The target is a bifunctional DNA primase/polymerase from Bacteria, possibly a single domain of it.

Target sequence: MVTKPRMLDHALQYAHRGWHVFPLHSVRNGLCSCAKPSCENPAKHPRTEHGLLDATIDVDTIAKWWSTWPDANIGIRTGQISGVVVLDLDAKNGGLESWNELQDIHGRVETLTCRTGGGGLHLYFEAPADELKSTGSQIAPGIDTRAEGGYVVAPPSLHISGRRYQWEGEEW
Starting binder, a 65-residue minibinder: MRRRRARIRLDADGNVVIVVEDEDGDIVNVWTFGRDRKRKKRYVISYRRNPNTGEFRRIVFRWRR

Modelled complex:
């Protein structure tokens, strides 16, 4: 029987790809591990002192983080530092429907895809040479970019709903 | 023979552009996420290559609301 990979193992795999990672809070007993009653981003906000700015590919730092917090969710800092931009398709705001309509009209776009714990999708793209800021606003109904100044939660992180982020397809 | 790659760029107006390339690195589809700031509406324009002729077809999509 093969044991499940640890969260650390996944974080190290991402770092090996050149993706800069940092630990996020976890889900404990259905709540955010930050223990704040008014947590607006349960299990999705940084444990690190300087947030996403602390993201790294340094193996020793990553090992220390996940030794301290073995179940920490995994953040990937998007933008030029990791070489990735992510389109965030928000299920609650119609992002999946918008994307399907666009593909029906304009053709299929295949890329590395994560199904989020909230039921949406993260679509990974190579980052441009020019700076692209995280929009915070929609580029299409229910679709935002995560780029410079942004991050995404990566598989197999646990969402507050109890579902895990999952890579789709064989590429991963 | 690898699968197609998709990458993101910005155009001169700062619009997000998805560029899709085939295994040889040739562009086969380009999507531009445009914005009509005057009408406060969004649209997507694509240029999609016909694999038989090599010519690109321009397609515009706008949300009705």
């Amino acid at each position: 029987m093969v044991t499940k990979p640890r969260m650390l193992d996944h974080a190290l795999q991402y770092a090996h790809r050149g993706w800069h990672v940092f630990p996020l809070h976890s889900v404990r007993n259905g709540l955010c591990s930050c223990a704040k009653p008014s947590c607006e981003n349960p299990a999705k906000h940084p444990r690190t002192e300087h947030g996403l700015l602390d993201a790294t590919i340094d193996v020793d730092t990553i090992a220390k983080w996940w030794s301290t917090w073995p179940d920490a969710n995994i953040g990937i800092r998007t933008g030029q530092i990791s070489g990735v931009v992510v389109l965030d398709l928000d299920a609650k705001n119609g992002g999946l429907e918008s994307w399907n309509e666009l593909q029906d009209i304009h053709g299929r776009v295949e890329t590395l895809t994560c199904r989020t714990g909230g039921g949406g999708l993260h679509l990974y793209f190579e980052a441009p040479a020019d700076e692209l800021k995280s929009t915070g606003s929609q580029i299409a109904p229910g679709i935002d970019t995560r780029a410079e100044g942004g991050y995404v939660v990566a598989p197999p992180s646990l969402h507050i709903s109890g579902r895990r982020y999952q890579w789709e397809g064989e590429e991963w | 023979m690898r699968r197609r790659r998709a990458r993101i760029r910005l155009d001169a107006d700062g619009n997000v552009v998805i560029v899709v390339e085939d295994e040889d690195g040739d562009i086969v589809n380009v999507w531009t996420f445009g914005r009509d700031r005057k009408r406060k509406k969004r649209y997507v324009i694509s240029y999609r290559r016909n694999p038989n002729t090599g010519e690109f077809r321009r397609i515009v999509f706008r949300w009705r609301r």

Every structure, contact and effect below was computed by a structure prediction model, not measured, and real binding may differ.

The first edit was A to V at position 6, in the binder's first strand. It was worth a look, because it was predicted not to move binding to the target. A6 had rested against the target's F125. V6 kept that contact and reached the target's V109 as well. The added surface was small, which may be why the gain in contact brought no predicted benefit. The starting design remained the current lead.

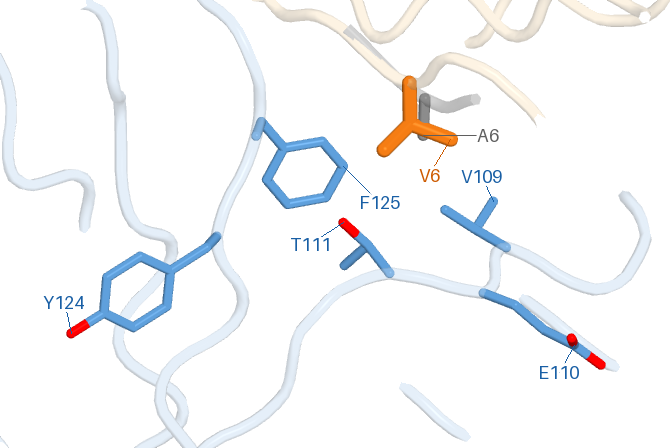
A to V at position 6, with the old side chain in gray, the new one in orange and target residues V109, E110, T111, Y124 and F125 in blue. Throughout, dashed lines are the polar contacts of just the one model drawn; only those that persist from model to model count as bonds in the text.

The next mutant, F to W at position 33, was built from the current lead. Toward the target, it was predicted to be much the weaker binder. F33, in the third strand, had sat against L102, I139 and A140 of the target. For W33 the model settled on no reliable placement, so there were no new contacts to compare. The larger indole may simply have been too big for the space the phenyl ring had filled. The edit was dropped.

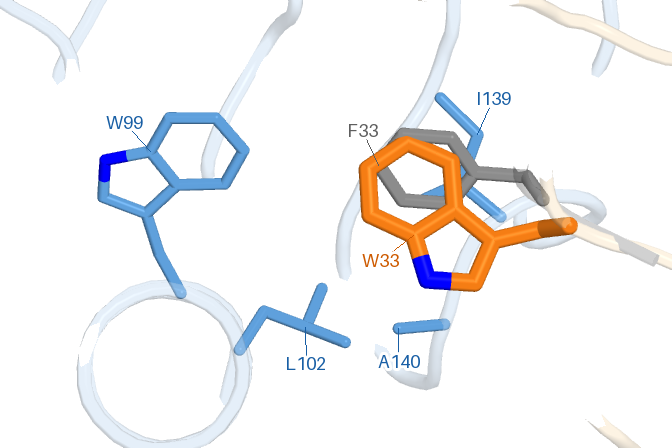
F to W at position 33, drawn with target residues W99, L102, I139 and A140.

Under W to V at position 63, predicted affinity for the target went down. W63 lay in the loop at the binder's C-terminal end, where its broad ring covered L102, A140 and P141 of the target. V63 held on to P141 alone. A small aliphatic side chain probably had too little surface to cover this nonpolar patch. W63 stayed in the current lead.

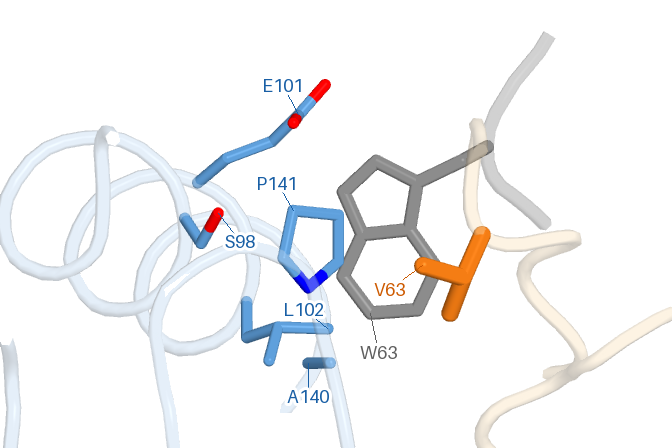
W to V at position 63, drawn with target residues S98, E101, L102, A140 and P141.

The short version for R to K at position 48: likely no change in binding. This residue sat in the fourth strand, at the margin of the interface. R48 had only grazed the target's H106 and G107, and K48 did the same. Both side chains are long and positively charged, which fits the flat prediction. The current lead was unchanged.

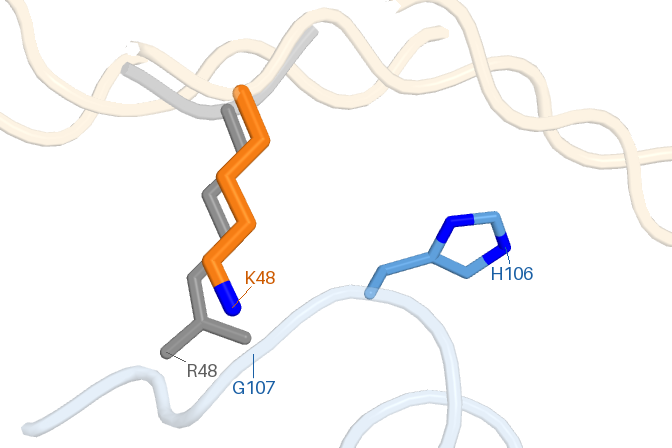
R to K at position 48, drawn with target residues H106 and G107.

In the next mutant, R to L at position 3, target binding was predicted to be preserved. R3, in the loop before the first strand, had formed a salt bridge with E171 of the target. L3 could not, and lay instead against Y124, F125 and E126. The lost charge pairing and the new nonpolar contact may have roughly offset each other. The edit was not carried forward.

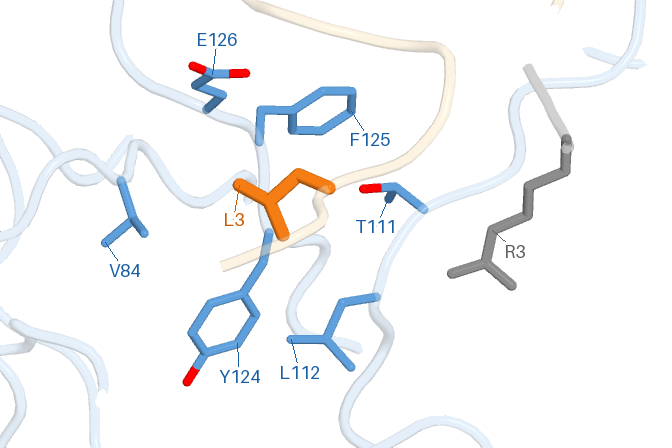
R to L at position 3, with the old binder laid onto the new pose and target residues V84, T111, L112, Y124, F125 and E126 drawn.

The edit I to V at position 18 was worth a look, because it was predicted to impair binding to the target. I18, in the second strand, had filled space against W99 and F125 of the target. V18, shorter by one carbon, lost W99 and made only a loose contact with F125. Reduced nonpolar contact with those two aromatic residues is the likely reason. I18 was kept.

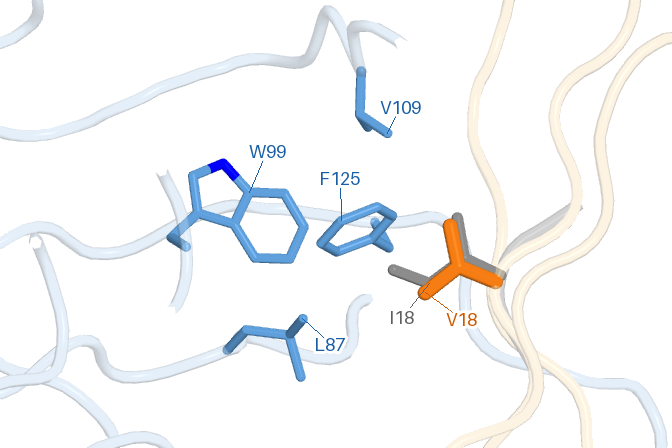
I to V at position 18, drawn with target residues L87, W99, V109 and F125.

Position 3 came up again, this time as R to Q, built from the same current lead. Toward the target, the mutant was predicted to be neither stronger nor weaker. Q3 has no charge, so the salt bridge to the target's E171 was gone and only a glancing contact remained. As with L3, the loss cost nothing in the prediction, which suggests that this pairing contributed little. The current lead stood.

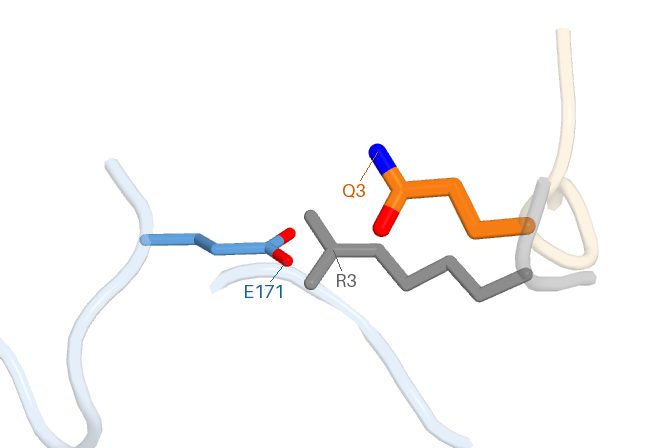
R to Q at position 3, drawn with target residue E171.

Under L to V at position 10, predicted affinity for the target held steady. L10, in the first strand, had touched the target's L132, and V10 still did. Elsewhere, I8 gained contact with P128, V16 with L132 and I18 with V109. Those small gains may have made up for the shorter side chain. L10 remained in the current lead.

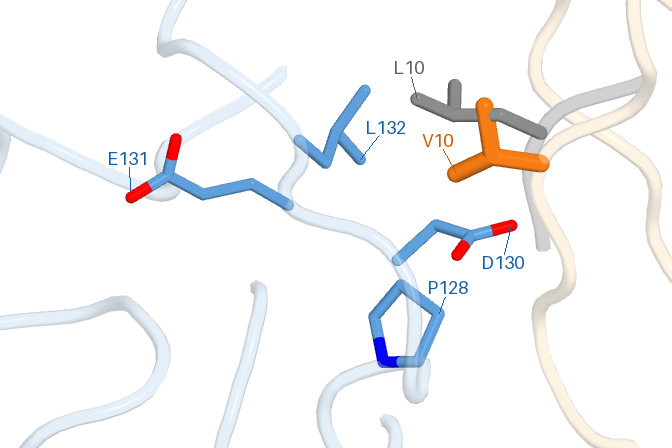
L to V at position 10, drawn with target residues P128, D130, E131 and L132.

The short version for R to M at position 9: likely no change. R9, also in the first strand, had met only the edge of the target's P128, and M9 did no more. The neighboring I8 lost its backbone-to-backbone hydrogen bond with the target's E126, yet the prediction did not shift. A side chain with so little contact probably had little to lose, charged or not. The edit was set aside.

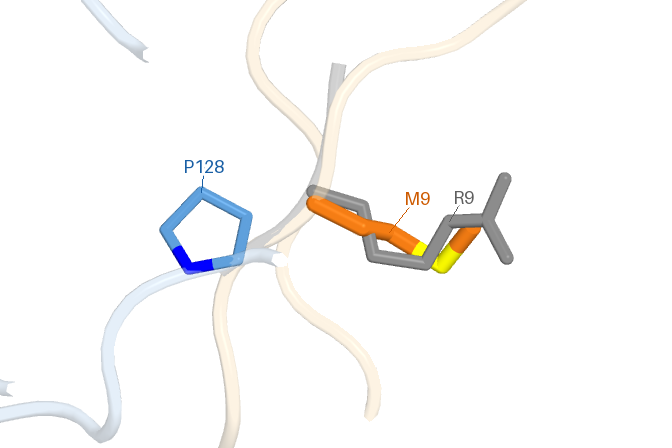
R to M at position 9, drawn with target residue P128.

In the next mutant, W to F at position 63, target binding was predicted to be enhanced. W63 had covered L102, A140 and P141 of the target. F63 kept all three and added S98, while the backbone of V44 gained a hydrogen bond to H106. The smaller aromatic ring may have fitted this patch better than the indole, where valine had offered too little. The edit was carried forward, and the design with F63 became the current lead.

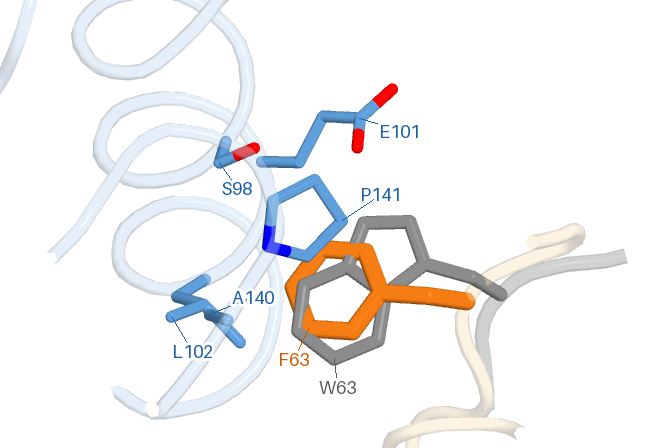
W to F at position 63, drawn with target residues S98, E101, L102, A140 and P141.

On that new background, R to F at position 7 was worth a look, because it was predicted not to move binding to the target. R7, in the first strand, had lain along the target's E126, and F7 occupied the same place. The exchange gave up a positive charge beside an acidic residue and added nonpolar surface, two effects that may have cancelled. R7 stayed.

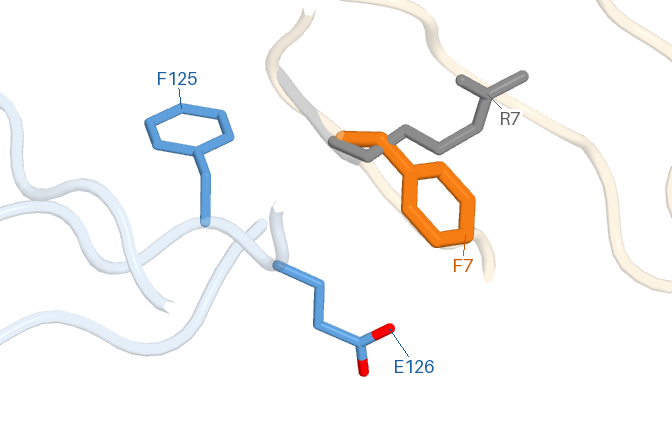
R to F at position 7, drawn with target residues F125 and E126.

The mutant with R to K at position 3 was built from the current lead. Toward the target, it was predicted to be neither stronger nor weaker. In this background R3 no longer held any steady contact with the target, and K3 found none either. The charge was the same and nothing at the interface depended on it, so a flat result is unsurprising. The edit was not kept.

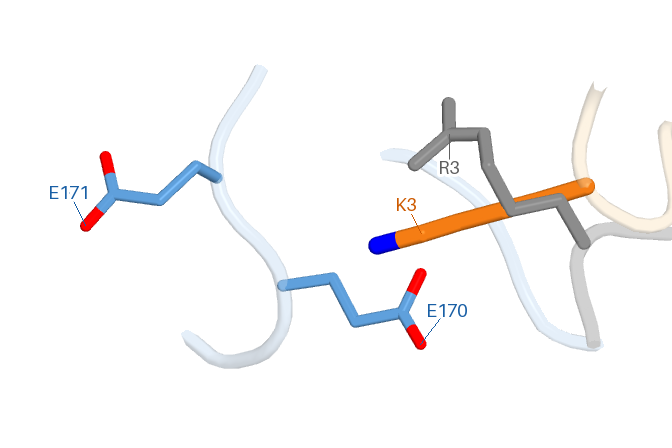
R to K at position 3, drawn with target residues E170 and E171.

R to K at position 48 was tried again, now alongside F63. Under it, predicted affinity for the target held steady once more. R48 had by now settled against the target's H106, whereas K48 made only light contact with H106 and G107. The closer contact of arginine apparently counted for little. R48 was retained in the current lead.

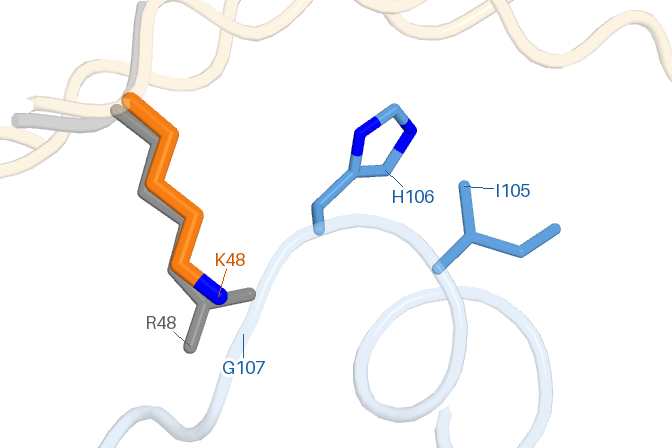
R to K at position 48 in the newer background, drawn with target residues I105, H106 and G107.

The short version for V to A at position 60: likely worse binding. V60, in the fifth strand, had scarcely met the target's H106, and A60 was no different. The changes lay elsewhere: V44 lost its backbone hydrogen bond to H106, and F63 lost its contact with S98. The smaller side chain may have given its neighbors in the binder less support. V60 was kept.

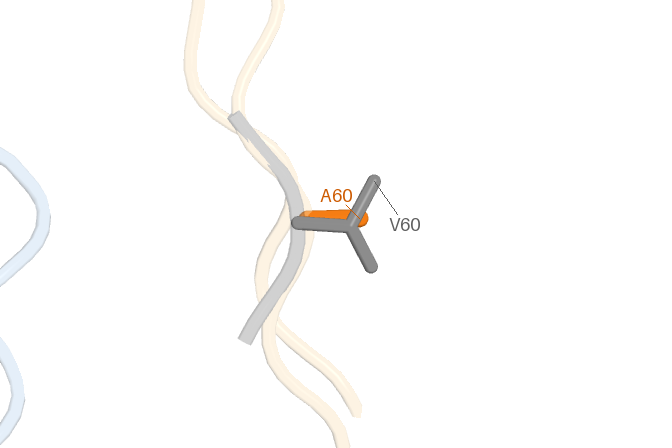
V to A at position 60, where no target residue is close enough to be drawn.

In the next mutant, I to L at position 8, target binding was predicted to be preserved. I8, in the first strand, had sat against V85, L87 and F125 of the target, and L8 covered the same three. The backbone hydrogen bond with E126 disappeared, while I18 gained V109 and R42 gained P141. Leucine and isoleucine are equal in size and both nonpolar, which probably explains the tolerance. The current lead did not change.

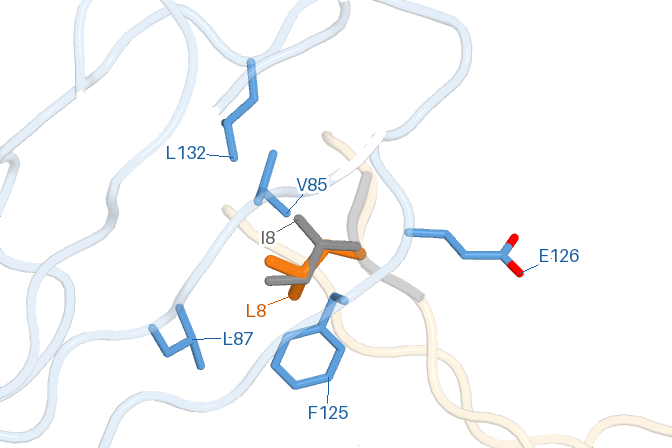
I to L at position 8, drawn with target residues V85, L87, F125, E126 and L132.

The edit V to T at position 44 was worth a look, because it was predicted to impair binding to the target. V44, in the fourth strand, had rested on L102 and H106, with its backbone hydrogen-bonded to H106. T44 kept both neighbors and still had a hydrogen bond to H106, but F63 lost S98. Threonine is about valine's size but more polar, which may suit the contact with L102 less well. V44 was kept.

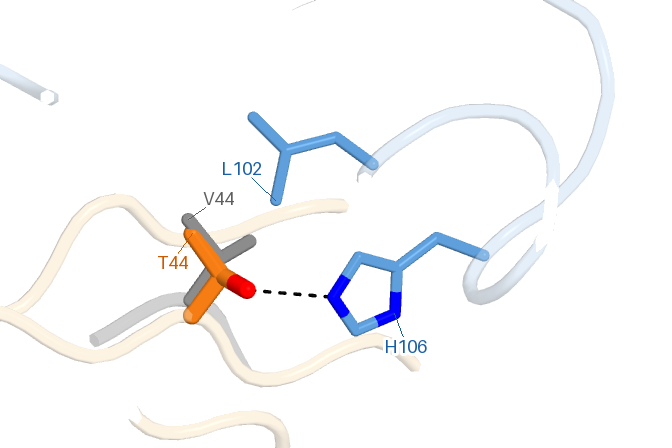
V to T at position 44, drawn with target residues L102 and H106.

Position 8 was then changed from I to W, again from the current lead. Toward the target, this mutant was predicted to be far the weaker binder. On contacts alone that is puzzling: W8 kept V85, L87, F125 and the backbone hydrogen bond with E126, and added V86 and T145. The contacts do not explain the drop, though the bulk of the indole may have strained its surroundings. The edit was rejected.

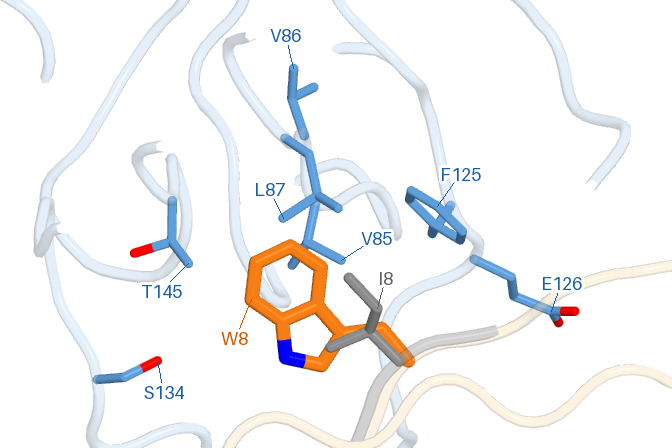
I to W at position 8, drawn with target residues V85, V86, L87, F125, E126, S134 and T145.

Under R to F at position 42, predicted affinity for the target went up. R42, in the fourth strand, had used its side chain to hydrogen-bond to the backbone of Q138 while lying against I139. F42 gave up that bond but spread over Q138, I139, A140 and P141. R65 also gained a hydrogen bond to S98, and F33 lost A140. A nonpolar ring probably suits this largely nonpolar stretch better than a charged chain. The edit was carried forward, so the current lead now held F42 and F63.

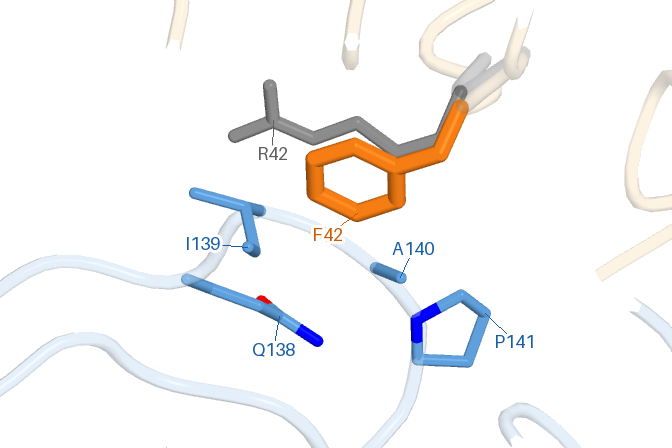
R to F at position 42, drawn with target residues Q138, I139, A140 and P141.

The short version for F to Y at position 63: likely worse binding. Y63 stayed on L102, A140 and P141 and gained a hydrogen bond to S98. Meanwhile R65 lost its own bond to S98, the backbone of V44 lost its bond to H106, and F61 moved off H106. The added hydroxyl may have put a polar group where a plain ring was better suited. F63 was kept.

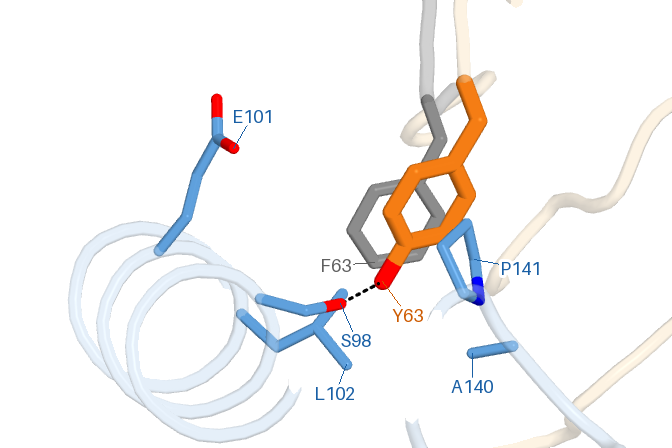
F to Y at position 63, drawn with target residues S98, E101, L102, A140 and P141.

That left the design with W63F and R42F as the best of the series, predicted to bind much more strongly than the starting design.

Final binder: MRRRRARIRLDADGNVVIVVEDEDGDIVNVWTFGRDRKRKKFYVISYRRNPNTGEFRRIVFRFRR

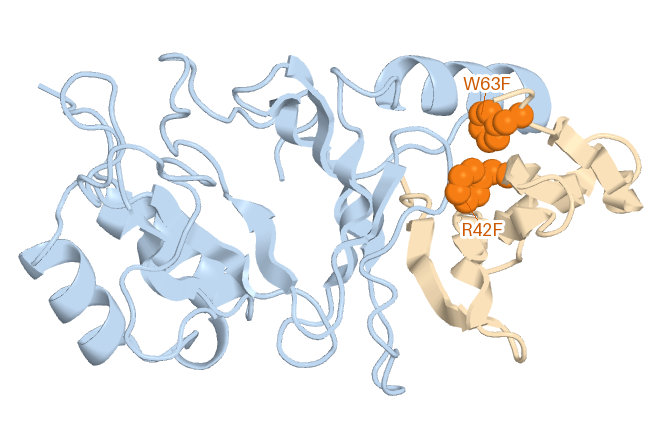
The whole final complex, with the target in pale blue, the binder in pale orange and the side chains that differ from the start as orange spheres.

Taken together, the predictions favor a binder that lays nonpolar side chains over two connected parts of this target. One is the helical surface around W99, L102 and H106, with the neighboring loop from Q138 to P141. There, phenylalanine was favored at positions 42 and 63, each tested by itself. At 63, valine appeared too small, and tyrosine fell short of phenylalanine despite its new hydrogen bond. F33 is best left alone, since tryptophan was predicted to be much worse, and valine was favored over threonine at 44.

The other part is the strand surface around V85, L87 and F125. Position 8 wants a mid-sized aliphatic side chain, isoleucine or leucine, and not tryptophan. Position 18 wants isoleucine's full length, while position 10 accepted leucine or valine. V60 also deserves keeping, though it hardly meets the target.

The rim was more forgiving. Positions 3, 7, 9 and 48 took every change tried without a clear shift, so they offer freedom but little expected gain. The things to avoid are oversized rings at 8 and 33, trimmed side chains at 18, 60 and 63, and added polarity at 44 and 63. A longer list of contacts is no guarantee either, as tryptophan at position 8 showed.